Target, a TusA family sulfurtransferase from Methermicoccus shengliensis: MEFDLELDLGGAACPVPTLKTKVALLQMGRGEVLRVRVTNPRSAETIPRELKEEGELVGWYAEEGSYYIYLRRR

Starting binder, an antibody Fv composed of VH and VL: VH: QVQLVESGGGVVQPGRSLRLSCAASGFIFMIYAMHWVRQAPGKGLEWVAVMSDDGGRTDYVDSVKGRFTISRDNSKNTLYLQMNRLRAEDTAVYYCARNQINLRSKKTDISYYGIDVWGQGTTVTVSS VL: DIQMTQSPSSLSASVGDRVTITCRASQGISKYLGWYQQKPGKAPKRLIYAASNLQSGVPSRFSGSGSGTEFTLTISSVQPEDFVTYYCLQEGTTPWTFGGGTKVEIK

Co-folded model of the target and the binder:
């Protein structure tokens, strides 16, 4: 799955993953794709839900204790 | 406006203590690592200390270890530097500095680090 | 700890000259190097991040290059406001370390 930028938030606790993802999306150009790595499954669910206005969820997968979330800057 | 404002500097005798404060505004303070950087009169810049966003990690330049303590209160958007057992060589302007959020470009494989926001500084003078 | 050797410590130039400032790291730091400008009595400001990326709002006459242990800041045509002091900063490993600075003076 294609992405332009990535943000590694492994081990980060609520609310830091959502806040850092929001700041990253707002710094990106419209249509660019951010890949976010988290290790907390609640963050994997919360991030796309909370940031619907800033980014569109375009895909995700889980691998070896990590969740990879792809958000396109709206 | 993103802003860092330092305070608490002054003139003190050697061996005394001072506590510096850095008030942050215009950004989400709790997600940023923060630094102190100092500059002695007529001299270059010297990195002093860093604290992670959650306060769980710190490091210091060797010359201040055991004497200086960096701390933060995320509920008050404030960074602190407790300076004990001050020496003449600690005389400097002290700057508060914000560490940018690390973000990596796939195409260039470059991580973005560094200080993206500086305060105006507060002056500490240690003299007999 | 990583030592940063910045050279020259000072230089003289005329408006329009090309100016080159060098930093050398005692061990490899990849591209974790920033260039900062400081005007007298003011806080520093960042010019270049990650060795070669121009900070938003900084004039295009500034450029950075290098990786590993040797890094260069170039001012392609120095302007009157550029006669100030410049620092490199290694940002890869704490303790972070500045170069000694370069004062650019008008000839």
């Amino acid at each position: 799955m294609e992405f332009d930028l990535e943000l590694d938030l492994g081990g980060a606790a609520c609310p830091v993953p959502t806040l850092k993802t929001k700041v990253a999306l707002l710094q990106m150009g419209r249509g660019e794709v951010l890949r976010v790595r988290v290790t907390n499954p609640r963050s994997a669910e919360t991030i796309p839900r909370e940031l619907k206005e800033e980014g569109e969820l375009v895909g995700w997968y889980a691998e070896e204790g990590s969740y990879y979330i792809y958000l396109r800057r709206r | 406006q993103v802003q860092l404002v330092e305070s608490g500097g002054g003139v003190v005798q050697p061996g005394r203590s001072l506590r510096l404060s850095c008030a942050a505004s215009g950004f989400i303070f709790m997600i940023y690592a923060m630094h102190w950087v100092r500059q002695a009169p007529g001299k270059g810049l010297e990195w002093v200390a860093v604290m992670s966003d959650d306060g769980g990690r710190t490091d210091y330049v060797d010359s201040v270890k055991g004497r200086f303590t960096i701390s933060r209160d995320n509920s008050k958007n404030t960074l602190y530097l407790q300076m004990n057992r001050l020496r003449a060589e600690d005389t400097a302007v002290y700057y508060c500095a914000r560490n940018q959020i690390n973000l990596r470009s796939k195409k260039t494989d470059i991580s973005y680090y560094g200080i993206d926001v500086w305060g105006q500084g507060t002056t500490v003078t240690v003299s007999s | 700890d990583i030592q940063m050797t910045q050279s020259p410590s000072s230089l003289s130039a005329s408006v329009g000259d090309r100016v080159t400032i060098t930093c050398r790291a005692s061990q490899g730091i990849s591209k974790y190097l920033g260039w900062y400008q400081q005007k007298p009595g003011k806080a520093p400001k960042r010019l270049i991040y990650a060795a070669s990326n121009l900070q938003s709002g900084v004039p295009s006459r500034f450029s950075g290059s290098g990786s590993g242990t040797e890094f260069t800041l170039t001012i392609s045509s120095v302007q009157p406001e550029d006669f100030v002091t410049y620092y490199c900063l290694q940002e890869g490993t704490t303790p972070w370390t500045f170069g000694g600075g370069t004062k650019v003076e008008i000839k």

Binder residues carry the prefix H: for the heavy chain or L: for the light chain, and residues without a prefix belong to the target. Numbering runs sequentially along each chain and follows no antibody scheme. All complexes described here are modelled, and the binding outcomes are predictions drawn from them, not measurements.

The site combines a largely hydrophobic helical face of the target with the loop and strand near its N terminus. In the starting design, CDR-H1 covers the helical face: H:Ile28 rests on Leu19, H:Met30 on Leu19 and the loop residue Pro15, and H:Ile31 on Leu19, Lys20 and Val23. Lys20 also forms a salt bridge with H:Asp53 of CDR-H2 and lies against H:Ile101 of CDR-H3. Further along CDR-H3, H:Leu103 touches Leu7 in the strand and Ala24 in the helix, while H:Arg104 and H:Lys106 make backbone hydrogen bonds with Glu6 and Asp4, respectively. Each trial edits the working design, meaning the best design so far, and is compared with it.

In trial 1, H:p.Lys106Val appears to have no effect on predicted binding to the target. Valine keeps the contact with Phe3 and the backbone hydrogen bond with Asp4, and it adds packing against Asp4. A bond between backbones needs no particular side chain, which may explain why this CDR-H3 position accepts the exchange. The starting design remains the working design.

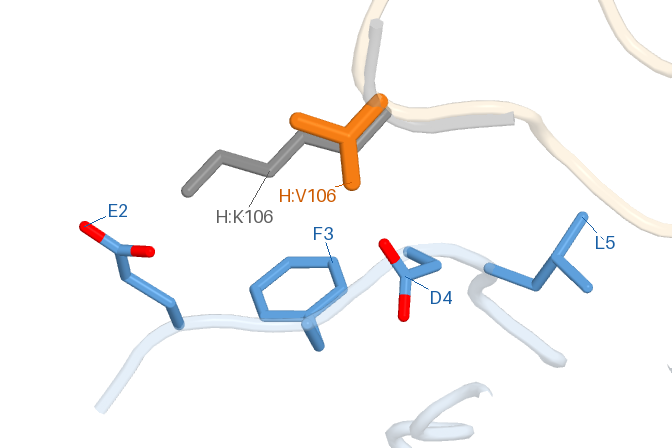
H:p.Lys106Val beside target Glu2, Phe3, Asp4 and Leu5, with the old side chain in gray, the new one in orange and target residues in blue. Dashes in these pictures mark polar contacts in a single prediction; the discussion ignores those that don't recur across predictions.

Trial 2 pairs H:p.Tyr32Phe with H:p.Leu103Tyr, and the predicted call is worse. In CDR-H1, H:Tyr32 only grazes Val23, and phenylalanine has no lasting target contact. In CDR-H3, the new tyrosine stays on Ala24 and hydrogen-bonds to Gln27, but it gives up Leu7. A large ring with a polar tip may fit poorly between strand and helix, although the effects of the two edits cannot be separated. Neither is kept.

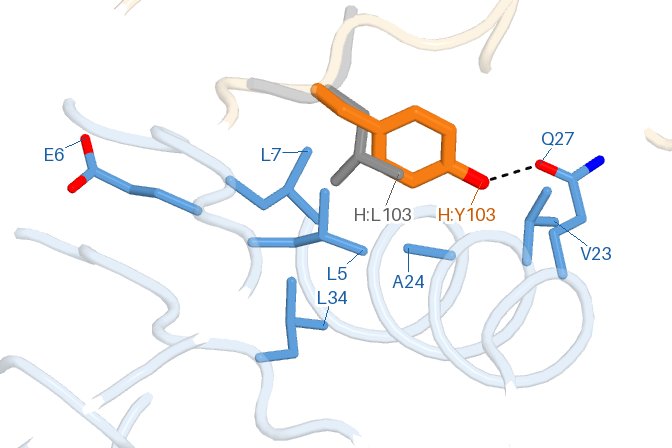
H:p.Leu103Tyr among target residues including Leu7, Val23, Ala24 and Gln27.

Trial 3 gives mutant H:p.Arg104Lys; predicted target binding is preserved. Lysine retains the packing and the backbone hydrogen bond with Glu6, but not the salt bridge that arginine makes there. That ion pair therefore seems to contribute little. The edit is not carried forward.

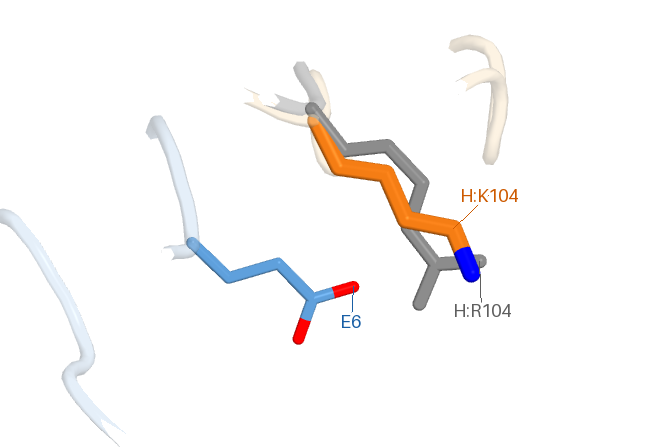
H:p.Arg104Lys next to target Glu6.

In trial 4, the H:p.Met30Val variant is predicted to bind the target worse. The long, flexible methionine lies against both Pro15 and Leu19, whereas the shorter, branched valine merely brushes Leu19. This CDR-H1 position probably needs reach to cover the hydrophobic surface where loop meets helix, and methionine stays.

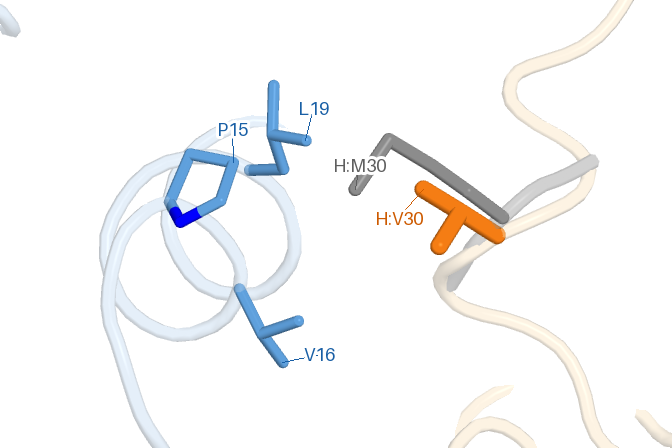
H:p.Met30Val with target Pro15, Val16 and Leu19.

In trial 5, it seems from the modelling that the H:p.Ile31Phe variant binds the target far less strongly than the working design. Isoleucine sits against Leu19, Lys20 and Val23. The variant cannot be placed reliably on the target, so its contacts are unknown. One plausible reading is that a rigid aromatic ring is too bulky this close to the helix. The edit is dropped.

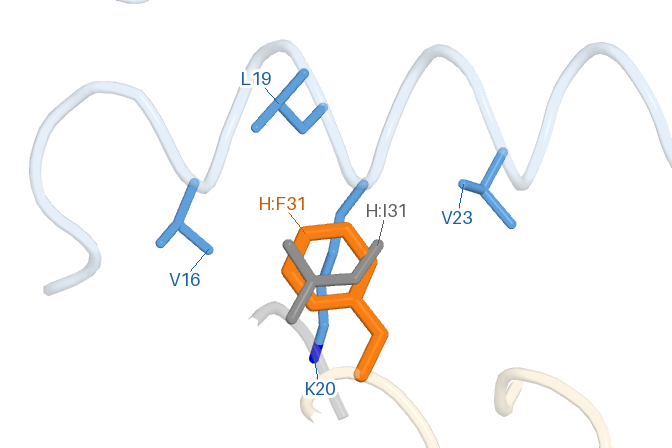
H:p.Ile31Phe with target Val16, Leu19, Lys20 and Val23.

Applied to the working design in trial 6, H:p.Thr108Asp strongly favors predicted binding. Neither threonine nor aspartate at this CDR-H3 position is in sustained contact with the target, and elsewhere H:Arg104 loses its salt bridge with Glu6. The contacts do not explain the gain. An effect of the added negative charge on loop shape or electrostatics is possible but untested. H:Asp108 enters the working design.

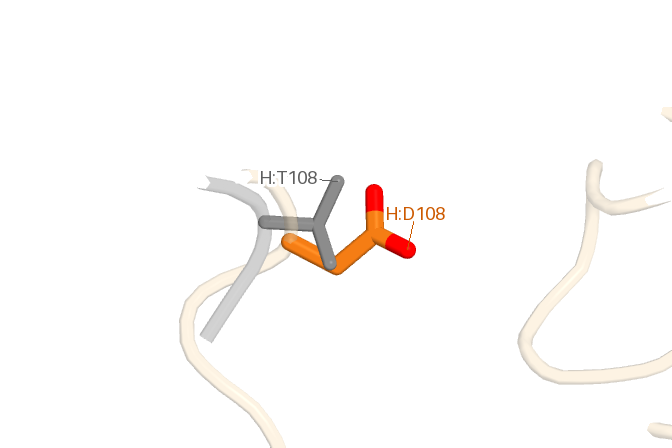
H:p.Thr108Asp, with no target residue near enough to be drawn.

In trial 7, H:p.Arg104Tyr appears to improve predicted binding to the target. Arginine by now offers only packing and a backbone hydrogen bond with Glu6. Tyrosine preserves both and also lies against Phe3. Aromatic rings pack well together, so covering this nonpolar side chain is a likely source of the gain. H:Tyr104 is carried forward alongside H:Asp108.

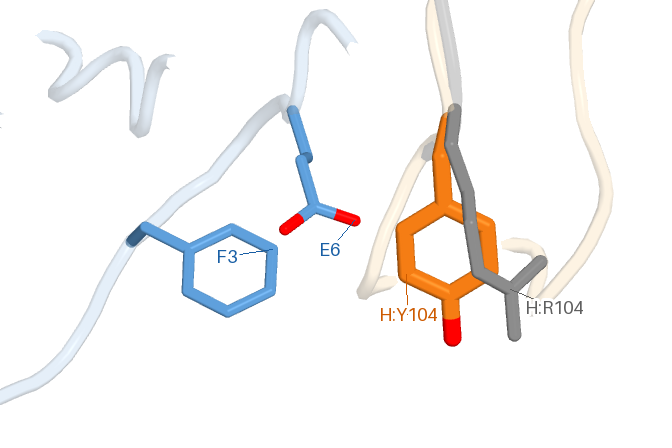
H:p.Arg104Tyr beside target Phe3 and Glu6.

Trial 8 combines H:p.Ile31Trp with H:p.Tyr104Ala, and the predicted call is far worse. In the working design, H:Ile31 touches Val16, Leu19, Lys20 and Val23, while H:Tyr104 touches Phe3 and Glu6. The variant yields no trustworthy arrangement of the complex. Tryptophan may crowd the helix, as suggested for phenylalanine, and alanine lacks a ring to offer Phe3, but the loss cannot be assigned to either edit. Both are discarded.

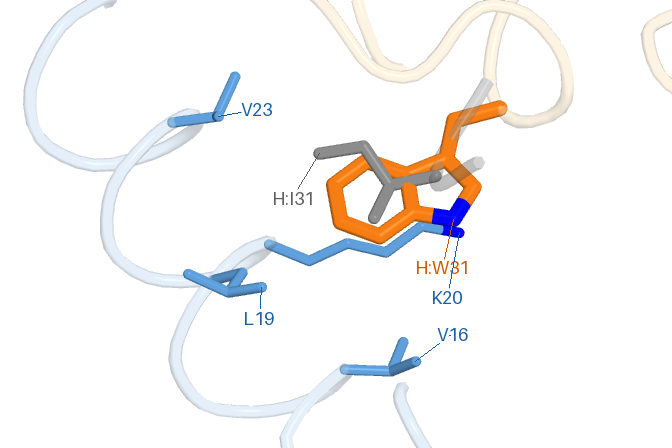
H:p.Ile31Trp with target Val16, Leu19, Lys20 and Val23.

Trial 9 gives mutant H:p.Tyr104Phe; computed target binding is essentially preserved. Phenylalanine reproduces the packing against Phe3 and Glu6 and the backbone hydrogen bond with Glu6. Since the edit removes only the hydroxyl group, the ring appears to be the useful part of the side chain. The working design keeps tyrosine.

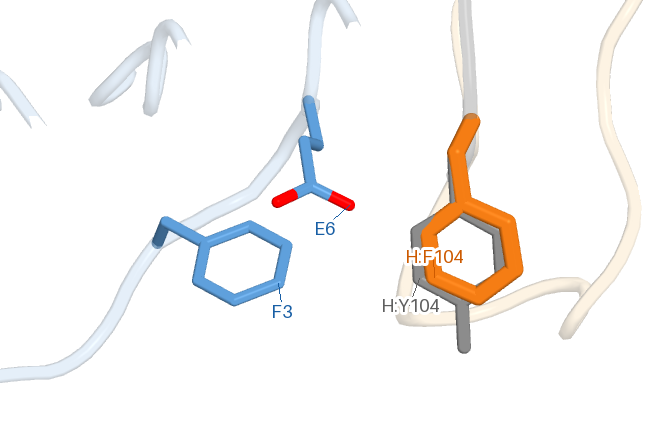
H:p.Tyr104Phe beside target Phe3 and Glu6.

In trial 10, the variant carrying H:p.Asn99Glu and H:p.Leu103Ile is expected to bind the target better. Neither H:Asn99 nor H:Glu99, in CDR-H3, engages the target consistently. Where H:Leu103 touches Leu7 and Ala24, H:Ile103 settles against Leu5, Leu7 and Leu34, all in strands. Elsewhere, H:Ile31 loses Val23. Isoleucine branches nearer the backbone than leucine and may match this cluster of aliphatic side chains more closely, but an indirect contribution from the glutamate cannot be excluded. Both edits join the working design.

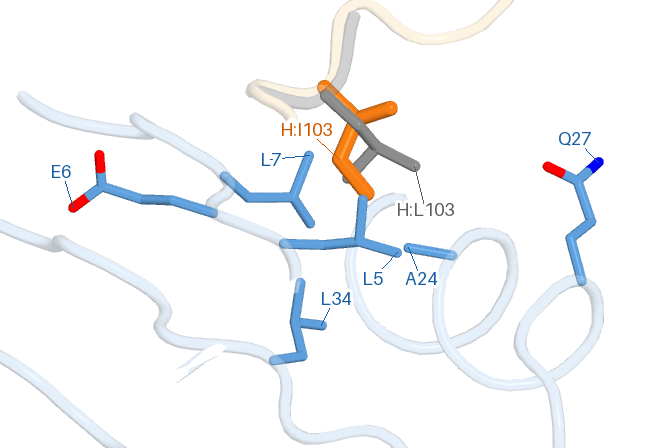
H:p.Leu103Ile among target residues including Leu5, Leu7, Ala24 and Leu34.

In trial 11, it seems that the variant with H:p.Tyr104Ile and L:p.Glu91Tyr, as modelled, binds the target far less strongly than the working design. H:Ile104 maintains the interactions with Glu6 but loses Phe3, and neighboring H:Ile103 trades Leu7 for Ala24. The CDR-L3 position has no persistent target contact as either L:Glu91 or L:Tyr91. Poorer packing along the target's N-terminal segment may account for part of the drop, and the light-chain edit could also act indirectly. Neither edit is retained.

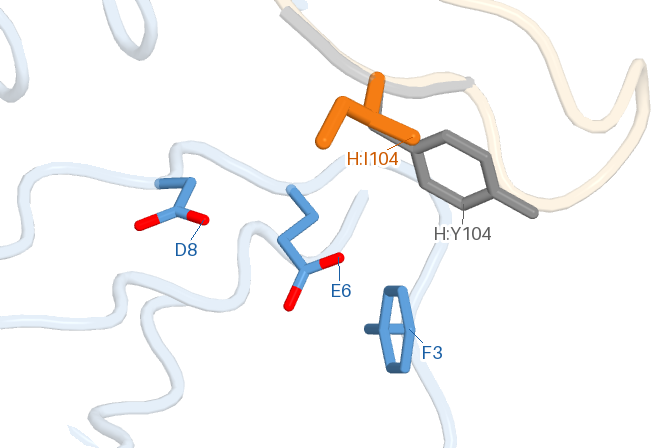
H:p.Tyr104Ile with target Phe3, Glu6 and Asp8.

Applied to the working design in trial 12, H:p.Tyr104Ile together with H:p.Lys106Ala disfavors predicted binding. Isoleucine again holds Glu6 and misses Phe3. H:Lys106 forms a salt bridge with Glu2 in the current working design, and alanine removes it while keeping the Phe3 contact and the backbone bond with Asp4, against which it also packs. Either the missing ring or the missing charge could matter. The earlier tolerance of valine does not settle this, because the starting design lacks that salt bridge. Both edits are set aside.

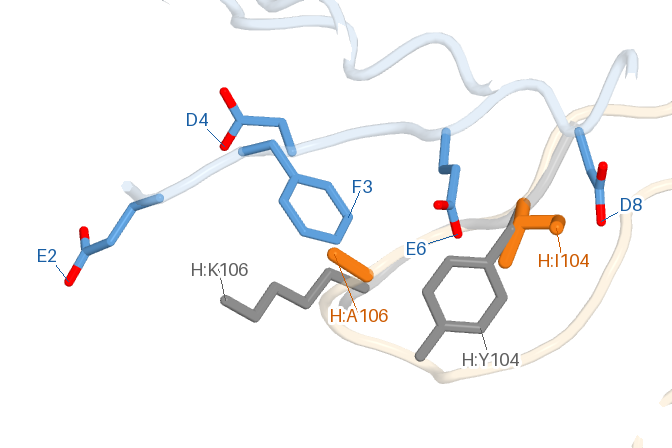
H:p.Tyr104Ile and H:p.Lys106Ala with target Glu2, Phe3, Asp4, Glu6 and Asp8.

In trial 13, H:p.Ser105Leu appears to impair predicted binding to the target. Serine and leucine at this CDR-H3 position both make only glancing contact with Asp4 and Leu5, so the added hydrophobic bulk finds no new packing. In CDR-H1, H:Ile31 loses Val16. That loss may contribute, but the local contacts offer no clear explanation. Serine stays.

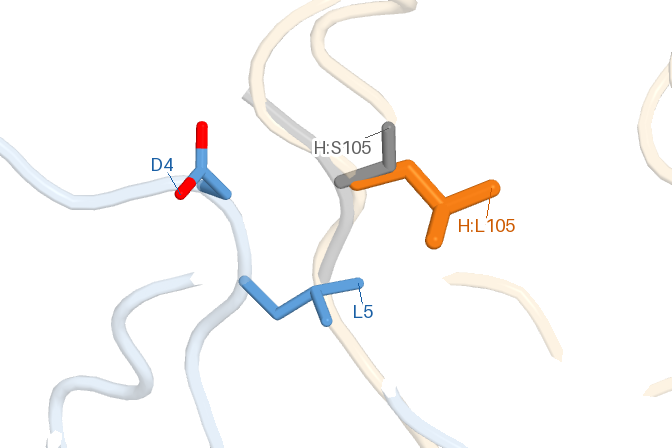
H:p.Ser105Leu near target Asp4 and Leu5.

Trial 14 introduces H:p.Ile31Thr, and the predicted call is worse. Isoleucine covers Val16, Leu19 and Lys20, whereas threonine reaches only Leu19 and Lys20. A new contact between H:Ile101 and Val23 evidently does not compensate. Threonine is branched like isoleucine but smaller and polar, so it probably covers this nonpolar face less well. The edit is not kept.

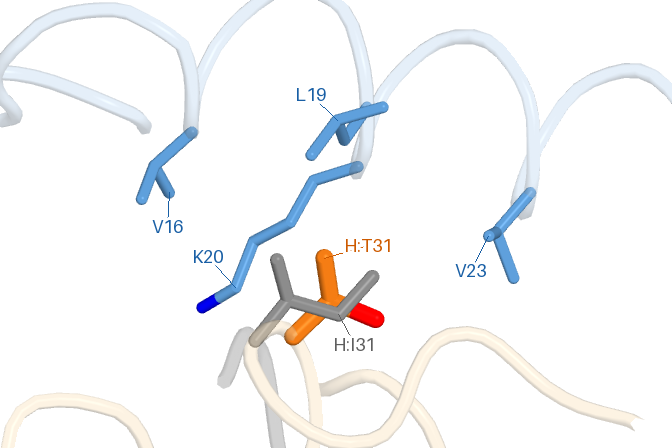
H:p.Ile31Thr with target Val16, Leu19, Lys20 and Val23.

Trial 15 gives mutant H:p.Tyr104Ser; predicted target binding is greatly diminished. Serine still touches Glu6 and bonds to its backbone, but the contact with Phe3 disappears and H:Ile103 loses Leu7. The ring may thus both cover Phe3 and help hold its neighbor against the strand, roles that a small polar side chain is unlikely to fill. The working design is unchanged.

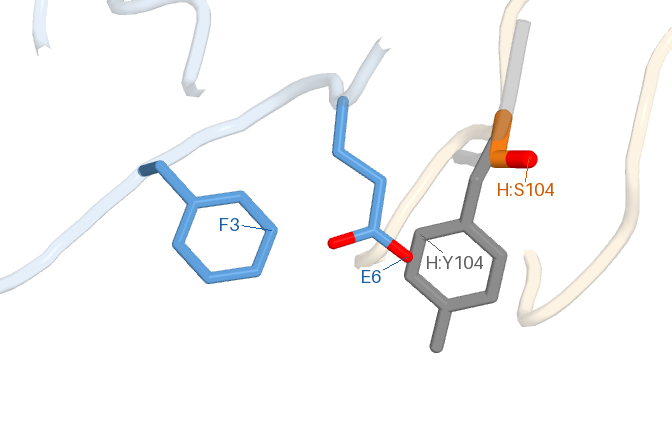
H:p.Tyr104Ser beside target Phe3 and Glu6.

In trial 16, the H:p.Tyr104Lys variant is predicted to bind the target worse. Lysine keeps the packing and backbone bond with Glu6, forms no salt bridge with it, and loses Phe3. H:Ile103 shifts from Leu7 to Ala24, and H:Ile101 picks up Val23. The long aliphatic stem of lysine, or these added helix contacts, may explain why the penalty is milder than with serine. Tyrosine is retained.

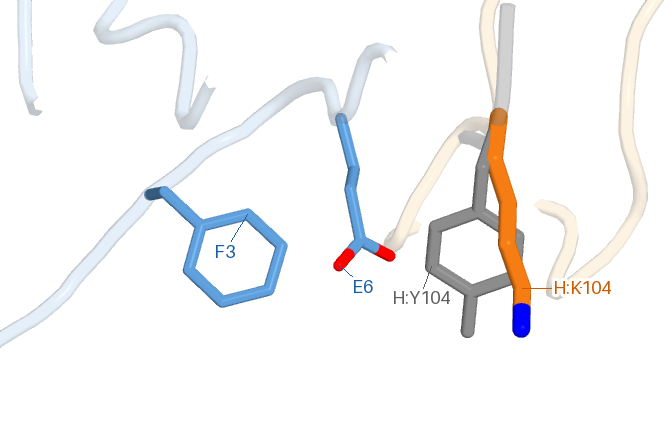
H:p.Tyr104Lys beside target Phe3 and Glu6.

The best design overall is the one from trial 10, which carries H:p.Asn99Glu, H:p.Leu103Ile, H:p.Arg104Tyr and H:p.Thr108Asp with an unchanged light chain. It is predicted to bind far better than the starting design, and its interface is modelled with confidence.

Final design: VH: QVQLVESGGGVVQPGRSLRLSCAASGFIFMIYAMHWVRQAPGKGLEWVAVMSDDGGRTDYVDSVKGRFTISRDNSKNTLYLQMNRLRAEDTAVYYCAREQINIYSKKDDISYYGIDVWGQGTTVTVSS VL: DIQMTQSPSSLSASVGDRVTITCRASQGISKYLGWYQQKPGKAPKRLIYAASNLQSGVPSRFSGSGSGTEFTLTISSVQPEDFVTYYCLQEGTTPWTFGGGTKVEIK

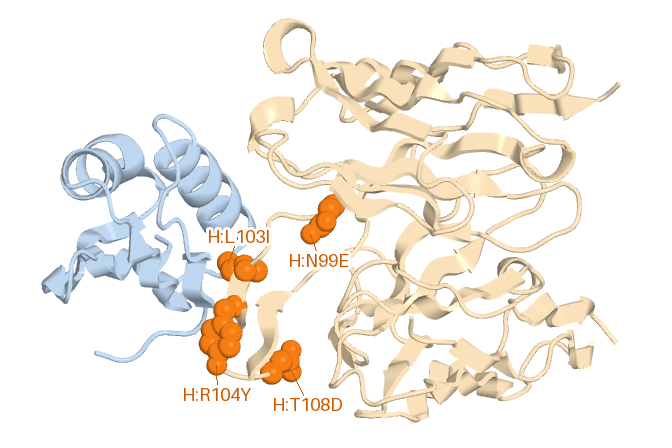
The whole final complex, with the target in pale blue, the binder in pale orange and the side chains that differ from the start as orange spheres.

The predictions favor a binder that covers the target's helical face with aliphatic side chains and lays CDR-H3 along its N-terminal loop and strand. On the helical side, H:Ile28 meets Leu19, H:Met30 reaches Pro15, and H:Ile31 spans Val16, Leu19 and Lys20. A long side chain is preferred at H:30 and a medium-sized nonpolar one at H:31. H:Asp53 and H:Ile101 hold Lys20 by charge and by packing, although these, like H:Ile28, are untested by edits.

On the strand side, the predictions favor an aromatic ring at H:104, either tyrosine or phenylalanine, against Phe3. They also favor isoleucine at H:103 against Leu5, Leu7 and Leu34, with the caveat that it is assessed only together with H:Glu99. Backbone hydrogen bonds from H:104 and H:106 tie the loop to Glu6 and Asp4. Lysine at H:106 adds a salt bridge with Glu2, though valine serves about as well in the starting design. Aspartate at H:108 brings a large predicted gain without any stable contact of its own. The predictions argue against an aromatic or small polar residue at H:31, a shortened side chain at H:30, loss of the ring at H:104, leucine at H:105 and, less certainly, tyrosine at H:103.